Engineer: The target is the propanediol dehydratase medium subunit from Actinomycetes: MTGPGERPAVLVHRQRGAPPEVLREVCAGVEEEGVPVEVVDAPDGLTATALAHAAAQASRLEVGIGVDAAGATAVHHAKLPVDRPPATGRAEATAPDRRRIGRTGARVVKNLPLD

The starting nanobody, numbered sequentially along its chain, is: QLQLVESGGGLVQAGGSMRLSCAASGSISGIWMGWHRQAPGKQRELVAAIYGEGTYYDDSVKGRFTISRDNTKNTVYLQMNSLKVEDTAVYYCARTGVSDYSRWYWGQGTQVTVSS

The predicted pose of the binder on its target:
């Protein structure tokens, strides 16, 4: 249970410039469902969906969330094709919608077995 | 300072395969690693990236290229299959910084030439 992706948590891959309030709402949504969350910084050049899928593949819970520099979001699962994220959110989404993205990530975890 | 050394490039026929290797001078655990390429007259572009077991591929190489890593050898690989002439470029291994995670730092590059 050391290093990124080695503990059971939803991973959030966020780019530099991601609005802090988006990250705050997404993480709160995961946490209010009782699921651990870990934030990992990510480089430029990836979409929110690509970030989420890579995060899911790196997570022991097999669920990831991406937050790009503009504040767009995505929830993904390691076993799904990259182009079929379970949920996405626009950059201009409201705070409740951002919270819902986090809750969706946690709820995808709860419907799947842990390692 | 983490140094990156690429190897495995060379000349290959279209439709062929090639594997690039990138040896790092220290641990690559916990950082983003990737491959960029720069074709003549073009800008350097991200081709593939990896963090943990999570991967990303540019659409132009998806299904043909596979990035992988071996943390015990501090090495990242790019397996390139079904190569096309347009894949001809200098390929750079890259990593993110520990304090500036948004910026890529590249090695010296290895030439890949795909002939028809």
């Amino acid at each position: 249970m050391t290093g990124p992706g080695e503990r059971p948590a939803v991973l959030v891959h966020r780019q530099r410039g991601a609005p802090p309030e988006v990250l705050r709402e997404v993480c709160a949504g995961v946490e209010e469902e009782g699921v651990p969350v870990e934030v990992v910084d990510a480089p430029d050049g990836l979409t929110a969906t690509a970030l989420a899928h890579a995060a899911a593949q790196a997570s022991r819970l097999e669920v990831g969330i991406g937050v790009d520099a503009a504040g767009a979001t995505a929830v993904h699962h390691a076993k799904l094709p990259v182009d079929r994220p379970p949920a996405t959110g626009r950059a201009e989404a409201t705070a409740p919608d951002r919270r819902r993205i986090g809750r969706t990530g946690a709820r995808v975890v709860k419907n799947l077995p842990l390692d | 300072q983490l140094q990156l050394v690429e190897s495995g490039g060379g000349l290959v026929q279209a439709g062929g395969s090639m594997r690039l290797s990138c040896a790092a001078s220290g641990s690559i655990s916990g950082i983003w690693m990737g491959w960029h390429r720069q074709a003549p007259g073009k800008q350097r572009e991200l081709v593939a990236a990896i963090y943990g077991e999570g991967t990303y591929y540019d659409d132009s190489v998806k299904g043909r290229f596979t990035i992988s890593r071996d943390n015990t050898k501090n090495t990242v690989y790019l397996q390139m299959n079904s190569l096309k002439v347009e894949d001809t470029a200098v390929y750079y291994c890259a990593r993110t910084g520990v304090s500036d995670y948004s910026r890529w730092y590249w090695g010296q590059g290895t030439q890949v030439t795909v002939s028809s």

Every structure and binding effect here is computed rather than measured.

In the first round, binder S102 in CDR3 hydrogen-bonds to target R16 and rests against it. What does S102->L do?

Analyst: Predicted binding is reduced, so the start remains the baseline. The variant has no reliable pose, but leucine lacks serine's hydroxyl and may be too bulky here.

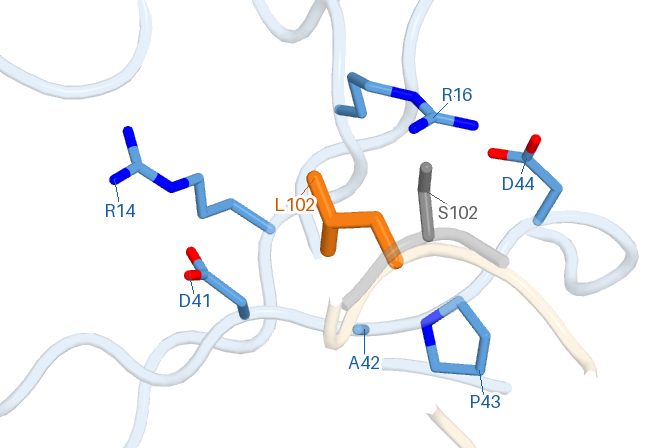
S102->L near target R14, R16 and D41 to D44, with the old side chain gray, the new one orange and target residues blue. The close-ups each come from a single predicted structure, whose polar contacts are dashed; the text follows the consensus of the predictions, so the two can differ.

Engineer: In CDR2, G54 grazes target A54, Q57 and A58, T55 hydrogen-bonds to target Q57, and Y56 lies against target L46 and A50. What about G54->K, T55->A and Y56->R together?

Analyst: That design ranks lower and is dropped. It cannot be placed with confidence, and the effect of the added positive charges cannot be separated from the loss of the old side chains.

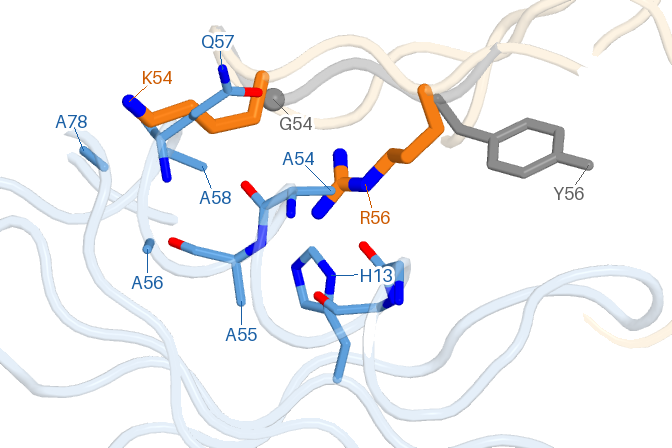
Y56->R and G54->K, overlaid on the earlier pose, near target A50, A54, Q57 and A58.

Engineer: D100 in CDR3 forms a salt bridge with target R16. How does D100->G fare?

Analyst: It is a far better predicted binder and becomes the baseline. The G100 backbone hydrogen-bonds to target D41, binder Y51 reaches target A58, and framework L46 meets target G45. The salt bridge goes, as do the contacts of binder Y101 with target D41 and binder S102 with target R16. Glycine's flexibility may let the loop settle in a way that outweighs those losses.

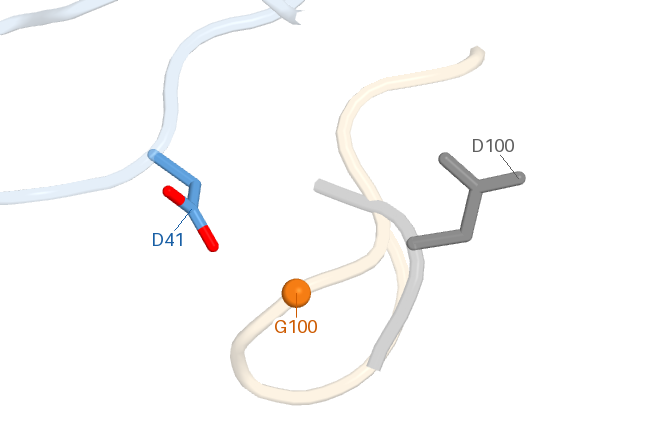
D100->G beside target D41, with the old binder overlaid on the new pose.

Engineer: G30 in CDR1 has no lasting contact. In CDR2, G52 skims target A58, and E53 skims target Q57 and A58. What comes of G30->S, G52->L and E53->D?

Analyst: Predicted binding is improved, and all three carry forward. S30 rests on target P4 and L52 on target A58, while D53 stays marginal. The added packing is a plausible cause, though no single replacement can take the credit.

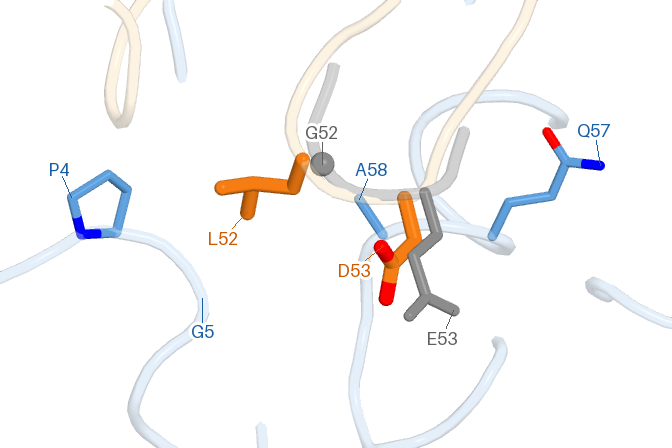
G52->L and E53->D with target P4, G5, Q57 and A58.

Engineer: Y101 in CDR3 now has no stable partner on the target. And Y101->G?

Analyst: It is expected to help and joins the baseline. The G101 backbone hydrogen-bonds to target D41. Neighbouring S102 gains packing against target R16 and P43 and a backbone-to-backbone hydrogen bond with target D44, though framework L46 leaves target G45. Removing an idle ring probably lets the loop lie closer.

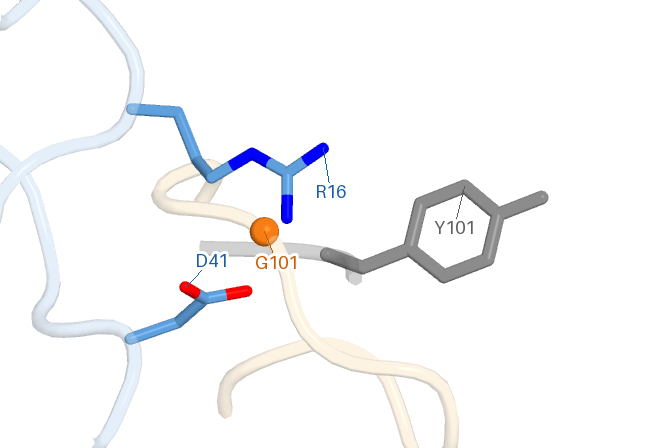
Y101->G with target R16 and D41.

Engineer: R103 in CDR3 only brushes target D44. What happens with R103->S?

Analyst: Predicted binding is essentially unchanged, and the baseline keeps arginine. Serine brushes the same aspartate, suggesting that the positive charge contributes little.

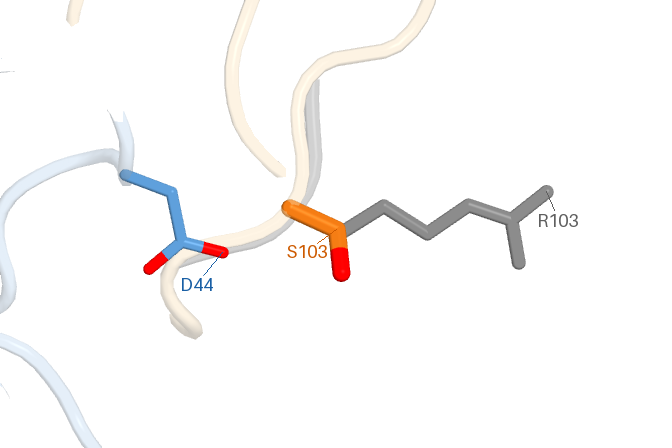
R103->S beside target D44.

Engineer: W32 in CDR1 contacts target H13, A42, P43 and L46 and hydrogen-bonds to the D41 backbone. Y51 in CDR2 sits on target V40. Binder S102 bonds to the target backbone at R16, A42 and D44 and touches R16 and P43. What about W32->H, Y51->E and S102->K?

Analyst: The combination ranks far lower and is set aside. No dependable pose emerges. It probably disrupts both aromatic packing and the serine's hydrogen bonds, but this round cannot apportion the loss.

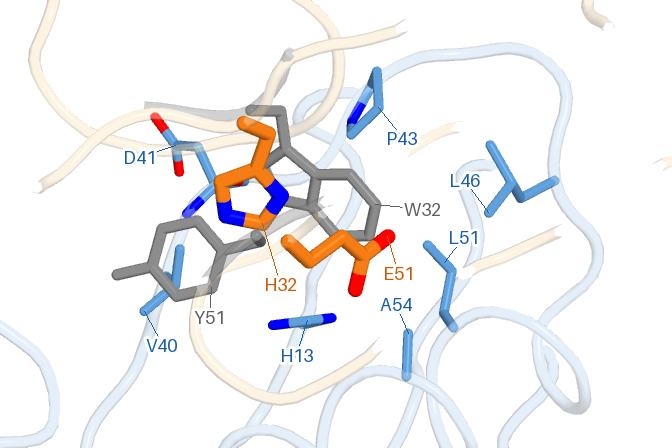
W32->H and Y51->E, overlaid on the earlier pose, near target H13, V40, D41, P43 and L46.

Engineer: W104 in CDR3 lies against target P43 and hydrogen-bonds to the target's D44 backbone. What does W104->Q do?

Analyst: Predicted binding is greatly reduced, so tryptophan stays. Glutamine holds no steady contact. Binder W32 and L46 both lose target L46, and binder T55 loses a hydrogen bond to target Q57. New contacts with target G5, A54 and A58 do not compensate. The large ring likely helps seat the wider interface.

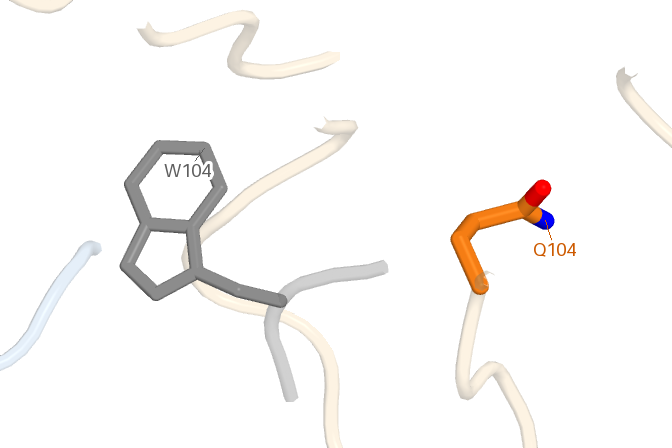
W104->Q, with the old binder overlaid on the new pose and no target residue close enough to draw.

Engineer: Binder G54 makes only glancing contact with target A54, Q57 and A58. How about G54->Y?

Analyst: It is a much poorer predicted binder and is not kept. Tyrosine packs against the target helix at A50, H53 and A54. However, binder W32 gains target A54 while losing H13 and the D41 backbone bond, and binder S30 leaves target P4. Bulk here seems to pull the binder off its other contacts.

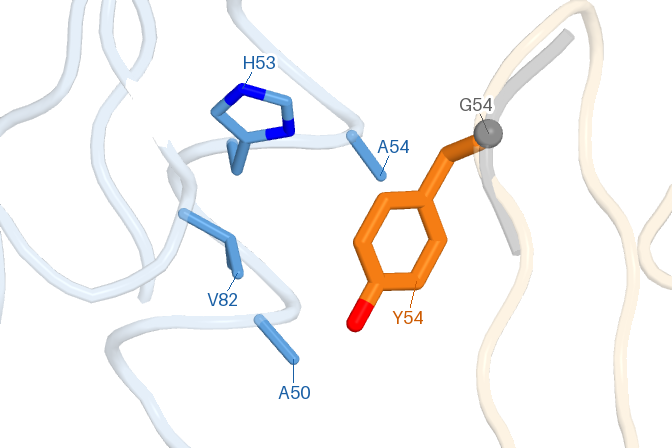
G54->Y with target A50, H53, A54 and V82, the old binder overlaid on the new pose.

Engineer: Binder G101 bonds through its backbone to target D41. What follows from G101->P?

Analyst: It is expected to hurt, and glycine remains. Proline loses that bond and merely grazes target R16. Binder S102 trades target R16 for D41, binder S30 loses target P4, and binder R103 comes near the like-charged target R16. Proline's rigid ring probably distorts the loop.

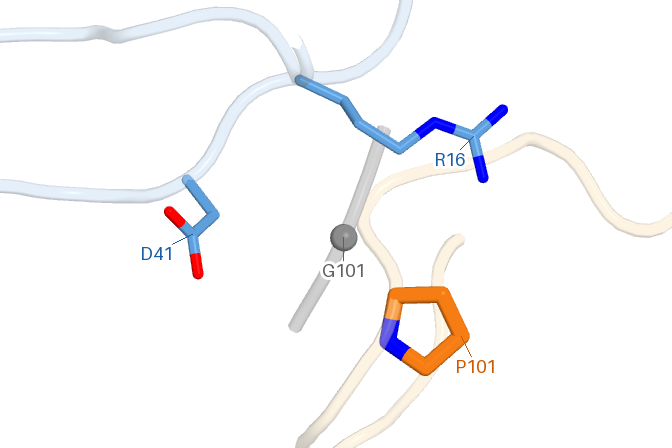
G101->P with target R16 and D41.

Engineer: Binder Y51 rests on target V40. What is the effect of Y51->D?

Analyst: The design ranks far lower, leaving the baseline as it is. Aspartate scarcely reaches target H13, V40 and A58, and binder S30 loses target P4. A short, charged side chain is presumably a poor cover for the nonpolar valine.

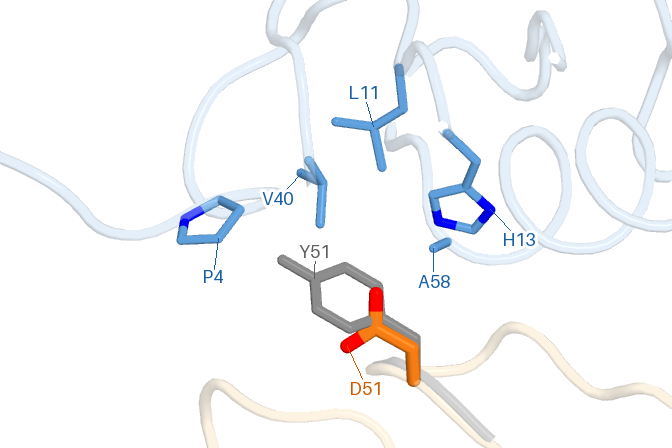
Y51->D with target P4, L11, H13, V40 and A58.

Engineer: Back at binder W104, with its packing on target P43 and bond to the D44 backbone, what about W104->F?

Analyst: Predicted binding is sharply reduced, and the replacement is discarded. Phenylalanine still meets target P43, but it is smaller and has no ring NH to donate a hydrogen bond. Together with the glutamine result, this suggests a need for the whole indole.

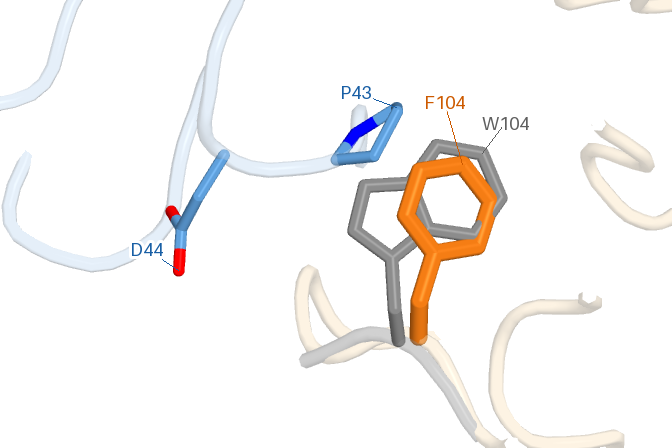
W104->F with target P43 and D44.

Engineer: Binder Y56 leans on target L46 and A50. How does Y56->I compare?

Analyst: It ranks about level, so tyrosine stays. Isoleucine touches target L46, A50, L51 and A54, and binder Y51 gains target P4. Meanwhile binder W32 loses target L46, and binder W104 loses its bond to target D44. Gains and losses may cancel, which also cautions against explaining W104 by that bond alone.

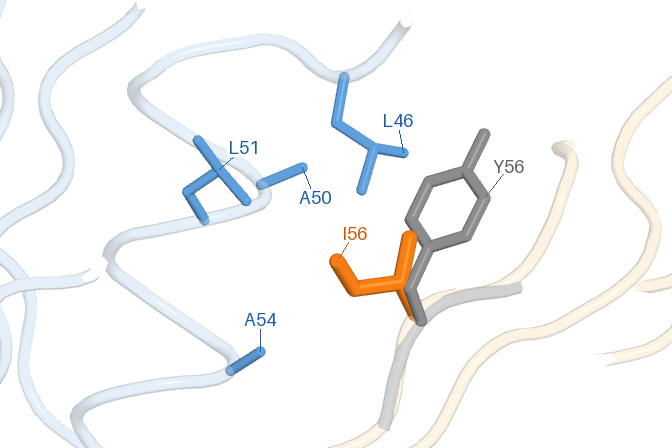
Y56->I with target L46, A50, L51 and A54.

Engineer: And R103->H, where the binder's arginine just skims target D44?

Analyst: Predicted binding is about the same, and the baseline holds. Histidine makes no persistent contact. As with serine, the position appears peripheral.

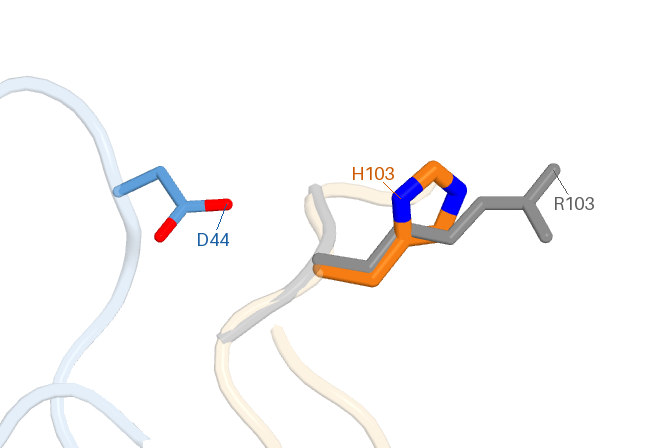
R103->H beside target D44.

Engineer: Binder S30 sits against target P4. What does S30->T change?

Analyst: It is expected neither to help nor to hurt, so serine is retained. Threonine meets the same proline, and its extra methyl apparently adds little.

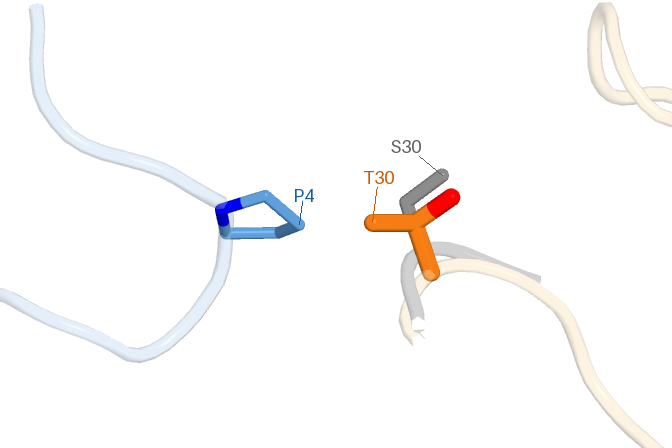
S30->T beside target P4.

Engineer: Binder D53 and G54 lightly touch the target helix around Q57 and A58, while binder S102 engages target R16 and A42 to D44. What about D53->N, G54->L and S102->I?

Analyst: This is a far poorer predicted binder and is not adopted. The pose shifts. N53 has no stable contact, L54 meets target A54, and I102 lies against target R14, R16 and D41, with a backbone bond to D41. Binder W32 gains target A54 but loses its bond to D41, and the packing on target P4 and V40 goes. Bulk at binder positions 54 and 102 is a likely cause, given earlier rounds, though neither is isolated here.

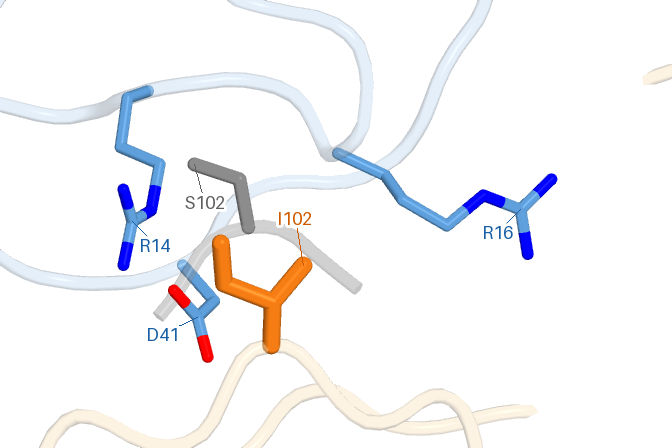
S102->I with target R14, R16 and D41, the old binder overlaid on the new pose.

Engineer: Binder G101 has its backbone bond to target D41. How does G101->D fare?

Analyst: Predicted binding is roughly unchanged, and glycine stays. Aspartate has no steady contact. Binder S102 moves from target R16 and P43 toward D41 and A42, and framework L46 regains target G45. The bond from position 101 thus seems dispensable if the loop can adjust, which tyrosine and proline may hinder.

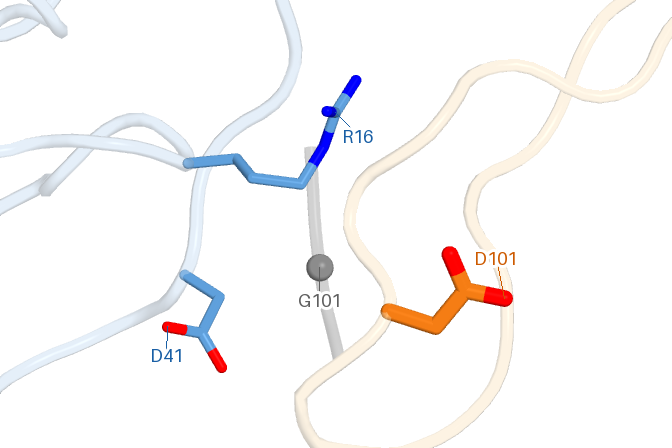
G101->D with target R16 and D41.

Engineer: T96 in CDR3 touches target P43. What happens with T96->H?

Analyst: It ranks lower, so threonine is kept. Histidine spreads over target D41, A42 and P43, and binder W32 gains target A54. But binder W32 and G101 lose their hydrogen bonds to target D41, and binder T55 loses one to target Q57. The larger ring may wedge these partners apart.

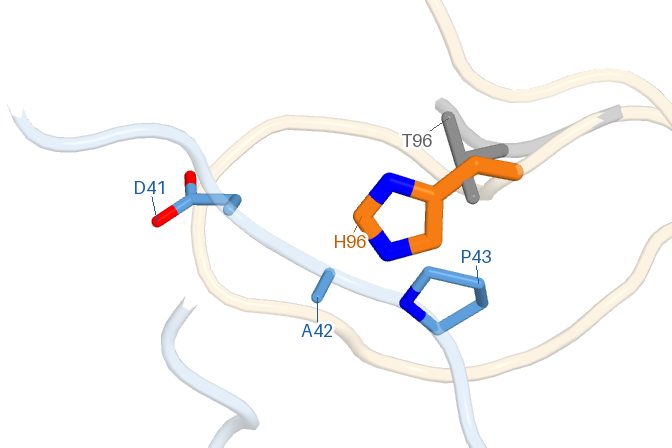
T96->H with target D41, A42 and P43.

Engineer: Which design is best overall?

Analyst: The baseline carrying G30->S, G52->L, E53->D, D100->G and Y101->G ranks far higher than the start and has a confidently predicted interface: QLQLVESGGGLVQAGGSMRLSCAASGSISSIWMGWHRQAPGKQRELVAAIYLDGTYYDDSVKGRFTISRDNTKNTVYLQMNSLKVEDTAVYYCARTGVSGGSRWYWGQGTQVTVSS

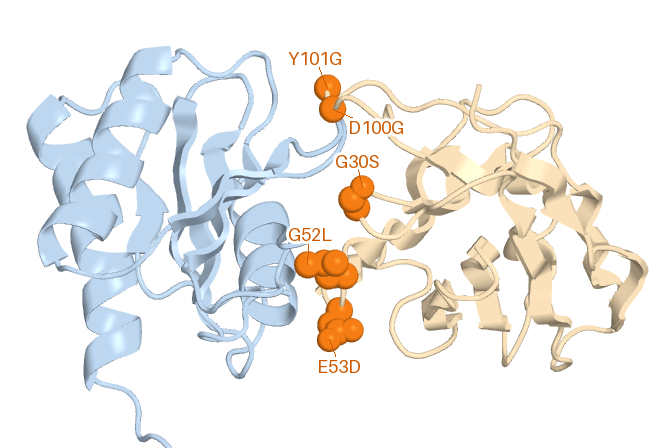
The final complex, with the target pale blue, the binder pale orange and side chains that differ from the start as orange spheres.

Engineer: What does this target want from a binder?

Analyst: The predictions favor a close fit around the target stretch from V40 to L46. Binder W32, T96 and W104 gather around target P43, with both tryptophans bonding to the target backbone. Binder Y51 covers target V40, and framework L46 meets target L46. Single replacements support tryptophan at 104, tyrosine at 51 and compact threonine at 96, while the case for W32 rests mainly on its contacts.

In CDR3, they favor glycine at 100, glycine or aspartate at 101, and serine at 102 to reach the target backbone. In CDR2, they favor glycine at 54 and a nonpolar surface at 56, with T55 bonding to target Q57 and L52 resting on target A58. Binder position 103 is tolerant, and 30 accepts serine or threonine.

They disfavor bulk at binder positions 54, 96 and 102, proline at 101, aspartate at 51 and smaller substitutes for W104. Extra local packing is not expected to help when it displaces the hydrogen bond between binder W32 and target D41.